# Varying a nanobody against a Lactobacillaceae phospholipid-binding protein

A tryptophan in a loop was the landmark of this site on the target, a phospholipid-binding protein from Lactobacillaceae. The binder was a nanobody of 119 residues. All structures and binding changes described here were computed, and none was checked by measurement.

Target sequence: MQISVPLNDHQLLDDRFGKYATEMIADHPVRSFPITITDAPANTQAFALSFIDYDAVPVSGFAWIHWLATDIPGDWHTIPENASQELAGQFIQGNNSNAGGLVNGNPNITTGYVGPQPPDQTHQYTLVVYALDQPLKLTPGFWYNEFRRAVAEHTLAQATLELPSRA

Starting nanobody: EVQLVESGGGLVQPGGSLTLSCAASGSTSSIKSYAWYRQAPGKKRELVAGINNYDVLYYMDSVKGRFTISRDNAKNSVYLQMNSLRAEDTAVYYCAALVSREGIPITYWGQGTLVTVSS

Computed backbone of the complex, before any changes:
């Protein structure tokens, strides 16, 4: 299984998905990037994804969760641009790190996609897409600990990309 | 191709109730999920409630405990029961259906039904 995300002419995630986006909610970028999925296993019933900044650990002490989603229809070849907002009721989205008890982020940005805003330098944001043998049926607003355990039991294949986003 | 027709909108007093209905026709076996959206004048359309093929439910925070989405597969219909209505619930309500066509998601929209909550 392979995944792709278009990068700009500088081999970075496009500005409209990150720190310099014009589409913002509560000063956070909310427009999700498109993802193309190829060669998924034939018995794929659903997809899940995680989008996590591990380069945030030296900055804040924590990996930062930017997007969690599951039960994306297993016959999709494309997750379209801005699916996090435009298709929000059509698959299940979890809490990002803005929902965390120590963060207490604005309630309008606690679930779904919140794009990169690296404070210091270009970070590599880790996108993982999982092909699943069944839908996870998690409650909307699920947390990463629930996601991690459920995905581990149902993964047929996975693909990983590092998506650089500029400071 | 899917066609969606909403009904059940109208004028209601605060604290009142309405049931919205959405009847789907055409290629209904290809539907992956249903949702209700609403749009108030001068505001962006927002997701109110959703139900997928596995009966997983979504509600926006401001309607939790007041609104209930359900479906009847035998009638190809989806419903929104709205209780304890408030002035801020005034909007045009749209039924939406998501289908997959050759691996590409396509959303079909109803024409909308107006809900007015006023004294």
């Amino acid at each position: 299984m392979q995944i792709s995300v278009p990068l700009n002419d500088h081999q970075l995630l496009d500005d409209r998905f990150g720190k310099y986006a014009t589409e913002m909610i509560a000063d956070h970028p909310v427009r999700s990037f498109p993802i193309t999925i190829t060669d998924a296993p034939a018995n794929t019933q659903a997809f899940a994804l995680s989008f996590i900044d591990y380069d945030a650990v030296p900055v804040s002490g924590f990996a930062w969760i930017h997007w969690l989603a599951t039960d994306i229809p297993g016959d999709w070849h494309t997750i379209p641009e801005n699916a996090s907002q435009e298709l929000a009721g059509q698959f299940i989205q979890g809490n990002n790190s803005n929902a965390g008890g120590l963060v207490n982020g604005n309630p309008n940005i606690t679930t779904g996609y919140v794009g990169p805003q690296p404070p210091d330098q270009t970070h590599q944001y880790t996108l993982v897409v999982y092909a699943l043998d069944q839908p996870l049926k998690l409650t909307p607003g699920f947390w990463y600990n629930e996601f991690r355990r459920a995905v581990a039991e149902h993964t047929l294949a996975q693909a990983t990309l590092e998506l650089p986003s500029r400071a | 191709e899917v066609q969606l027709v909403e009904s059940g909108g109208g004028l209601v007093q605060p604290g009142g109730s309405l049931t919205l209905s959405c009847a789907a026709s055409g290629s209904t076996s290809s539907i992956k999920s249903y949702a209700w959206y609403r749009q108030a004048p001068g505001k962006k359309r927002e997701l109110v409630a959703g139900i997928n093929n596995y009966d997983v439910l979504y509600y926006m925070d401001s309607v939790k405990g007041r609104f209930t989405i359900s479906r009847d597969n035998a009638k190809n219909s989806v419903y929104l029961q709205m209780n304890s209505l408030r002035a801020e619930d005034t909007a045009v309500y749209y039924c939406a259906a998501l289908v997959s066509r050759e691996g590409i998601p396509i959303t079909y929209w109803g024409q909308g039904t107006l809900v007015t909550v006023s004294s």

Numbering runs sequentially along each chain, not by an antibody scheme. At the start, the target's tryptophan, W76, lay against L98 and P105 of the binder's CDR3. CDR1 reached target P73, D75 and Q90, CDR2 covered I92, P135, K137 and P140, and the framework met E86, A88 and G89. Each step mutated the best design so far, called the template, and was compared with it.

## Step 1: G103Q

The takeaway for G103Q was that predicted binding deteriorated sharply. G103 in CDR3 had formed a hydrogen bond with target H77, backbone to backbone. The variant could not be placed reliably, so its contacts were unknown. Glycine allows close approach and unusual backbone angles, and either may have mattered here.

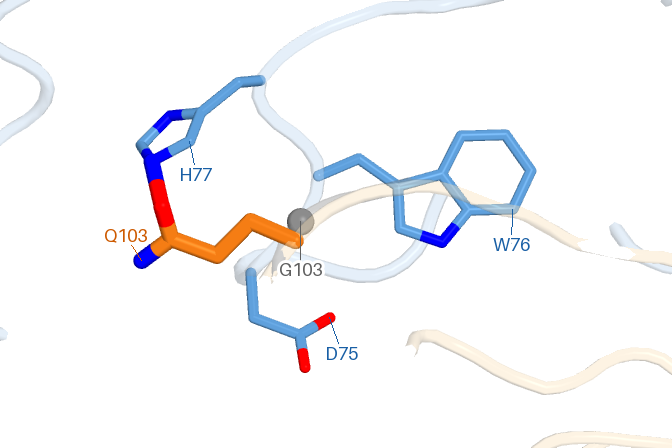
G103Q near target D75, W76 and H77, with the old residue in gray, the new side chain in orange and target residues in blue. The close-ups each come from a single predicted structure, whose polar contacts are dashed; a bond that most other predictions lack is treated as absent in the text.

## Step 2: S33H

The S33H variant's predicted affinity sank far below the template's. S33 in CDR1 had hydrogen-bonded to target Q90, and histidine gave no dependable model of the complex. Its ring can also form hydrogen bonds, but perhaps needed more room than serine's hydroxyl.

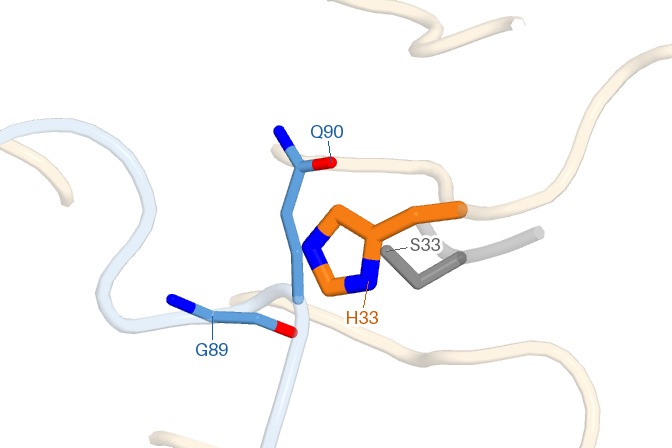
S33H beside target G89 and Q90.

## Step 3: Y54W

With Y54W in the binder, computed binding went up. The CDR2 tyrosine had rested against target P135 and K137, and tryptophan kept both while also reaching D71. Its broader ring system probably covered more of this patch, where proline and the carbon chain of lysine suit an aromatic face. This variant became the template.

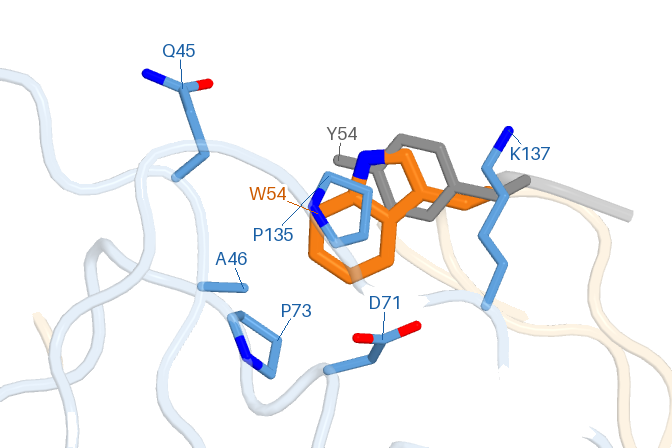
Y54W among target Q45, A46, D71, P73, P135 and K137.

## Step 4: T107L

Against the target, the T107L form was predicted to perform on a par with the template. The CDR3 threonine only grazed target L87, whereas leucine packed against it. This reasonable hydrophobic pairing brought no clear gain, and the template kept threonine.

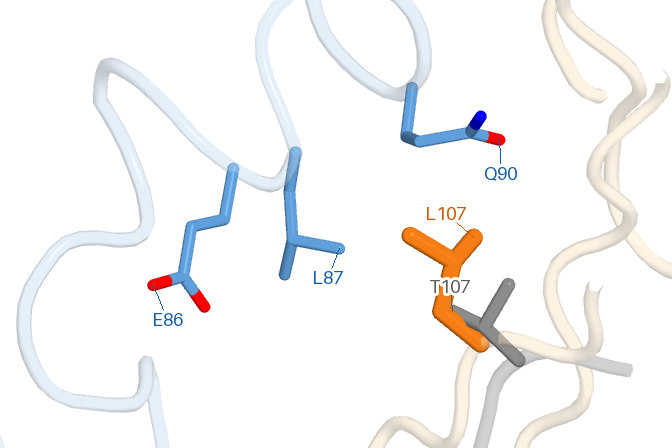
T107L near target E86, L87 and Q90.

## Step 5: S100D

For S100D, the result was weaker modelled binding. S100 in CDR3 had hydrogen-bonded to target D75. Aspartate replaced that bond with a close approach of two negative charges, whose repulsion likely added to the loss.

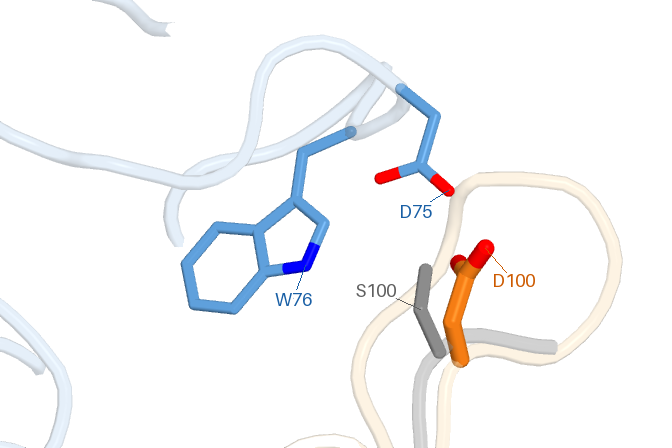
S100D beside target D75 and W76.

## Step 6: S100T

The expected affinity of S100T rose above the template's. Threonine preserved serine's hydrogen bond to target D75, added one to W76 and packed against both residues. Its extra methyl group plausibly tightened the fit without sacrificing the hydroxyl. The mutation was carried forward alongside Y54W.

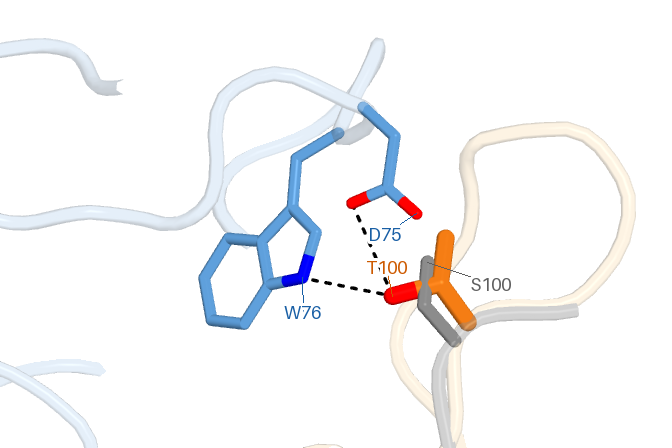
S100T beside target D75 and W76.

## Step 7: G50H/T100R/G103L

When G50H/T100R/G103L was made, predicted binding went down steeply. In the template, G50 skimmed target G89, T100 bonded to D75 and W76, and G103 now bonded to the backbones of both H77 and T78. No trustworthy bound arrangement emerged for the variant. All three mutations added bulk, which suggested crowding, but none could be blamed individually.

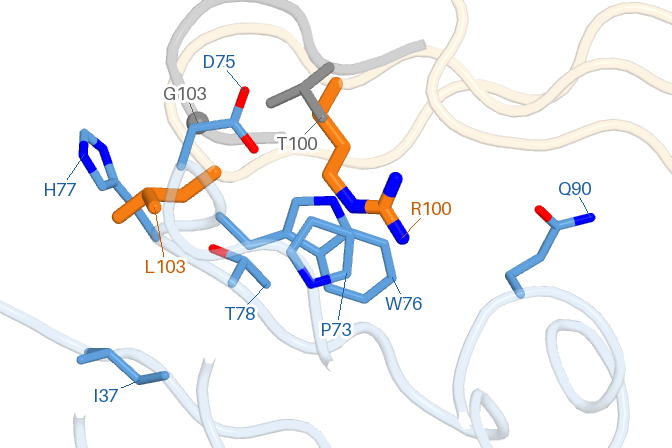
T100R and G103L, laid onto the earlier design's pose, near target I37, P73, D75, W76, H77, T78 and Q90.

## Step 8: S33I

The S33I form performed far worse than the template in the calculations. Isoleucine lacks the hydroxyl that suited target Q90, and the variant's position on the target was uncertain. Together with S33H, this suggested that binder position 33 needed a small side chain, preferably a polar one.

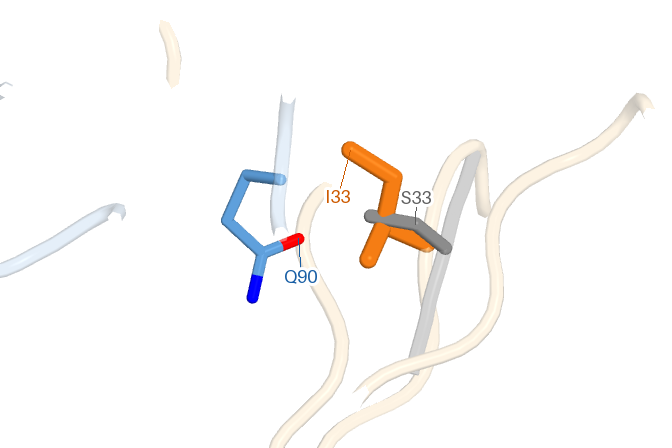
S33I beside target Q90.

## Step 9: K32Y/N52Y/T100W

The verdict on K32Y/N52Y/T100W was a large loss of predicted binding. Binder K32 had formed a salt bridge with target D75, T100 had engaged D75 and W76, and N52 had made only glancing contacts. The variant yielded no credible complex. Losing the charge pair or accommodating three aromatic side chains could have been responsible, and the step did not separate these effects.

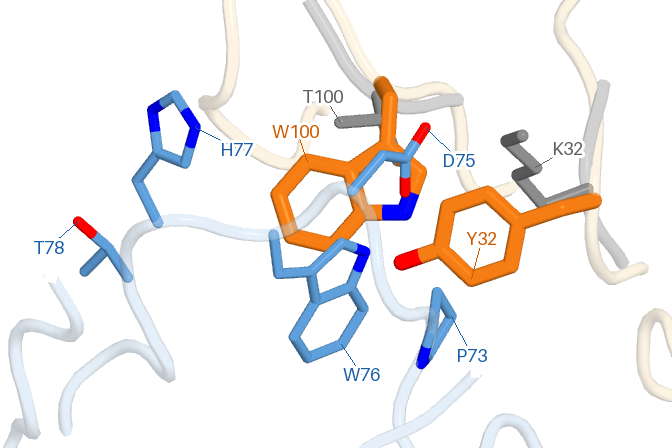
T100W and K32Y, laid onto the earlier design's pose, near target P73, D75, W76, H77 and T78.

## Step 10: G103V

The G103V variant's computed affinity fell far below the template's. Glycine had bonded to the backbones of target H77 and T78, while valine left the binding geometry unresolved. Valine branches close to the main chain and may have resisted the shape this loop required.

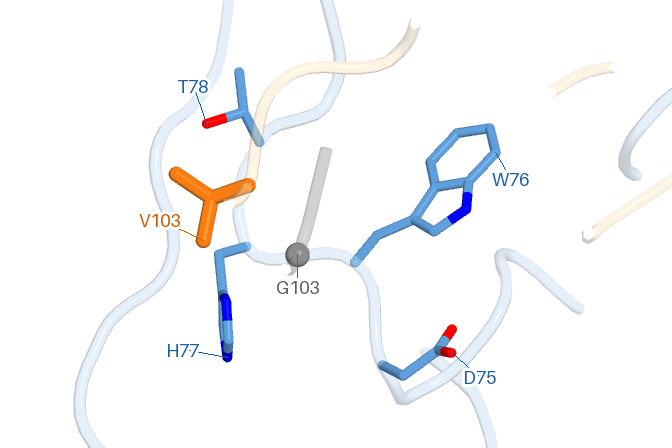
G103V near target D75, W76, H77 and T78.

## Step 11: Y58D

With Y58D, modelled binding stayed put. The CDR2 tyrosine had lain against target G89. Aspartate touched P140 instead, and binder Y37 gained a hydrogen bond to the backbone of target A88. These changes may have balanced out or simply mattered little, and the template retained Y58.

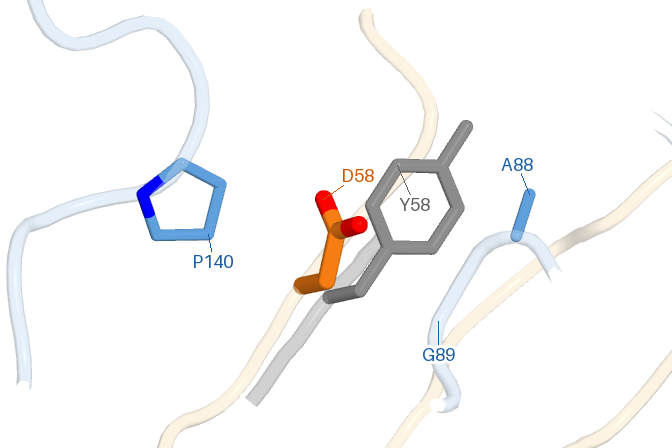
Y58D near target A88, G89 and P140.

## Step 12: Y58F

The Y58F form was predicted to bind about as well as the template. Phenylalanine, which lacks tyrosine's hydroxyl, lost the contact with target G89 and made no lasting replacement. Position 58 thus seemed to contribute little, and the mutation was not kept.

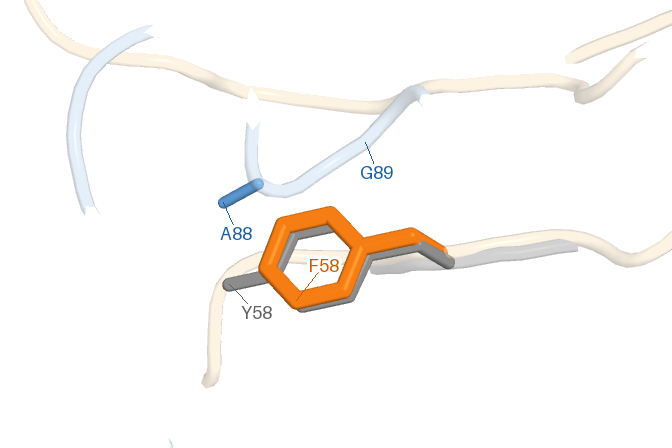
Y58F near target A88 and G89.

## Step 13: G103Q

The takeaway for G103Q, now on the Y54W/S100T template, was a severe drop in computed binding. Glutamine kept the backbone hydrogen bond to target H77 and packed against that residue, but the bond to T78 disappeared. Added packing apparently could not compensate for a disturbed backbone pairing.

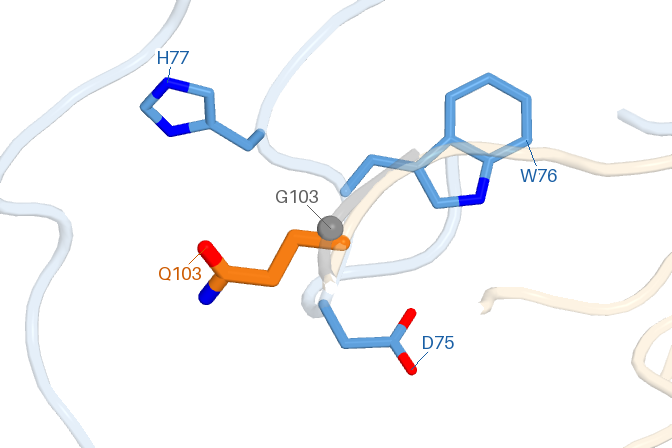
G103Q near target D75, W76 and H77.

## Step 14: G103E

The predicted affinity of G103E sank far beneath the template's. The complex was too uncertain to show what became of the bonds to target H77 and T78. Repulsion from target D75 was possible, but neutral glutamine and valine had also fared badly, so the loss of glycine was the simpler explanation.

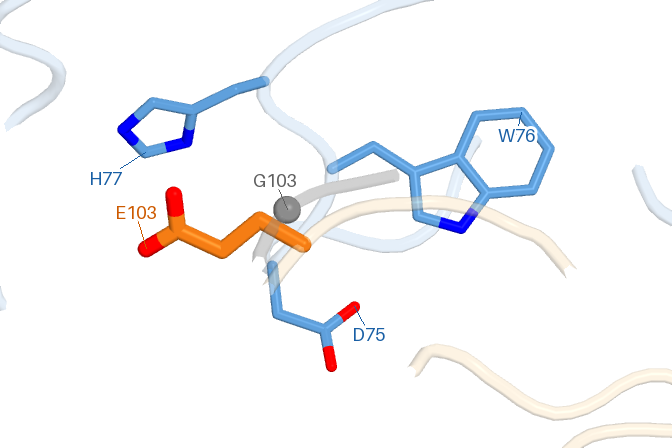
G103E near target D75, W76 and H77.

## Step 15: N52T

Making N52T sent expected binding up. The CDR2 asparagine had only brushed target D71, G89, Q90 and I92. Threonine settled against F91, and binder W54 gained contact with target Q45. The compact, branched side chain may have fitted better and helped seat the nearby tryptophan. N52T joined the template.

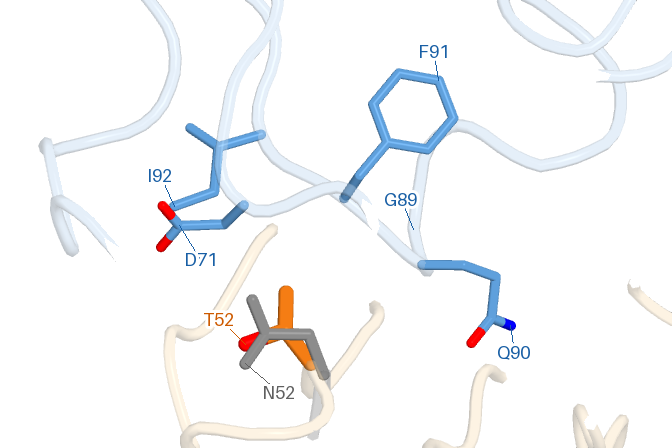
N52T among target D71, G89, Q90, F91 and I92.

## Step 16: N53A/L57P/T107L

Against the target, N53A/L57P/T107L was predicted to perform better than the template. Binder position 53 had no persistent target contact before or after, and position 57 remained at the fringe of target P140. L107 packed against target L87, which threonine had only grazed. Elsewhere, binder Y58 gained contact with target G89 as binder L47 lost it.

T107L alone had been neutral on an earlier template, so the contacts did not establish the source of the gain. Proline might have stiffened CDR2, but no variant isolated it. All three mutations were carried forward.

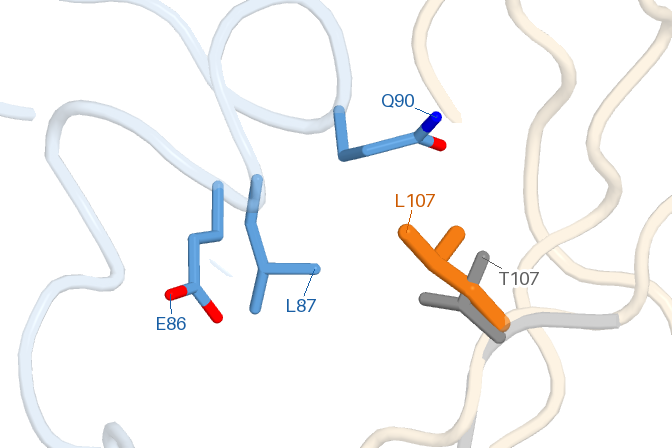
T107L near target E86, L87 and Q90.

## Step 17: L98M

For L98M, the message was that predicted binding held steady. Methionine lay against target W76 and Q90 just as leucine had, suggesting that either medium-sized hydrophobic side chain could serve. The template kept L98.

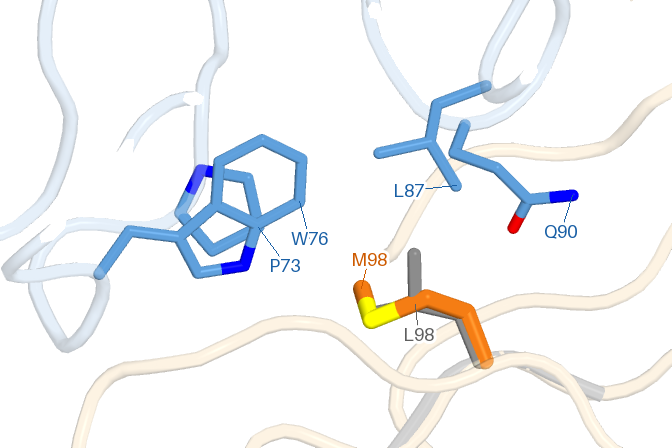
L98M among target P73, W76, L87 and Q90.

## The final design: N52T/N53A/Y54W/L57P/S100T/T107L

The best design overall came from step 16, and its predicted binding was far better than that of the starting nanobody.

Final nanobody: EVQLVESGGGLVQPGGSLTLSCAASGSTSSIKSYAWYRQAPGKKRELVAGITAWDVPYYMDSVKGRFTISRDNAKNSVYLQMNSLRAEDTAVYYCAALVTREGIPILYWGQGTLVTVSS

Its interface was modelled with confidence and lay mostly on target loops. Binder W54 now spread across target Q45, A46, D71, P73, P135 and K137.

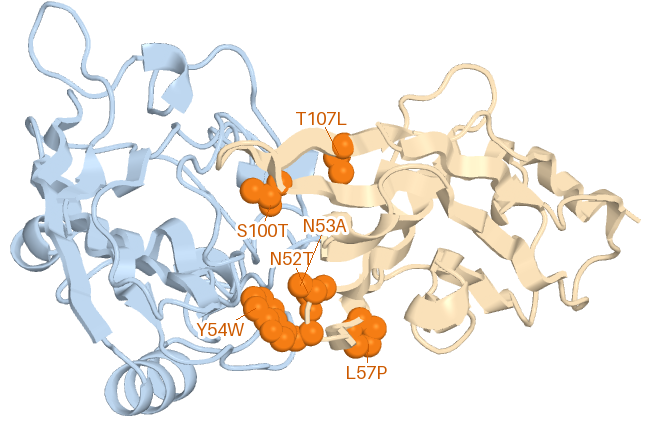
The whole final complex, with the target in pale blue, the binder in pale orange and side chains that differ from the start as orange spheres.

## What this target wants from a binder

Along the target loop from D75 to T78, the predictions favored compact binder residues: glycine at 103 for backbone pairing, and threonine at 100 for hydrogen bonding combined with packing. They also favored serine at 33 facing target Q90, threonine at 52 against F91, and a broad tryptophan ring at 54.

The best model retained the salt bridge from binder K32 to target D75, the hydrogen bond from Y37 to the E86 backbone, and nonpolar contacts from binder L47, V56 and P105, although none of these was tested alone. Position 98 accepted leucine or methionine against target W76, and position 58 tolerated quite different side chains. Binder A53, P57 and L107 were favored only as a group.

The predictions argued against replacing G103, putting a bulky residue at 33, or placing a negative charge at 100 beside target D75. They also disfavored adding several large side chains at once, at least when one of them sat at position 100.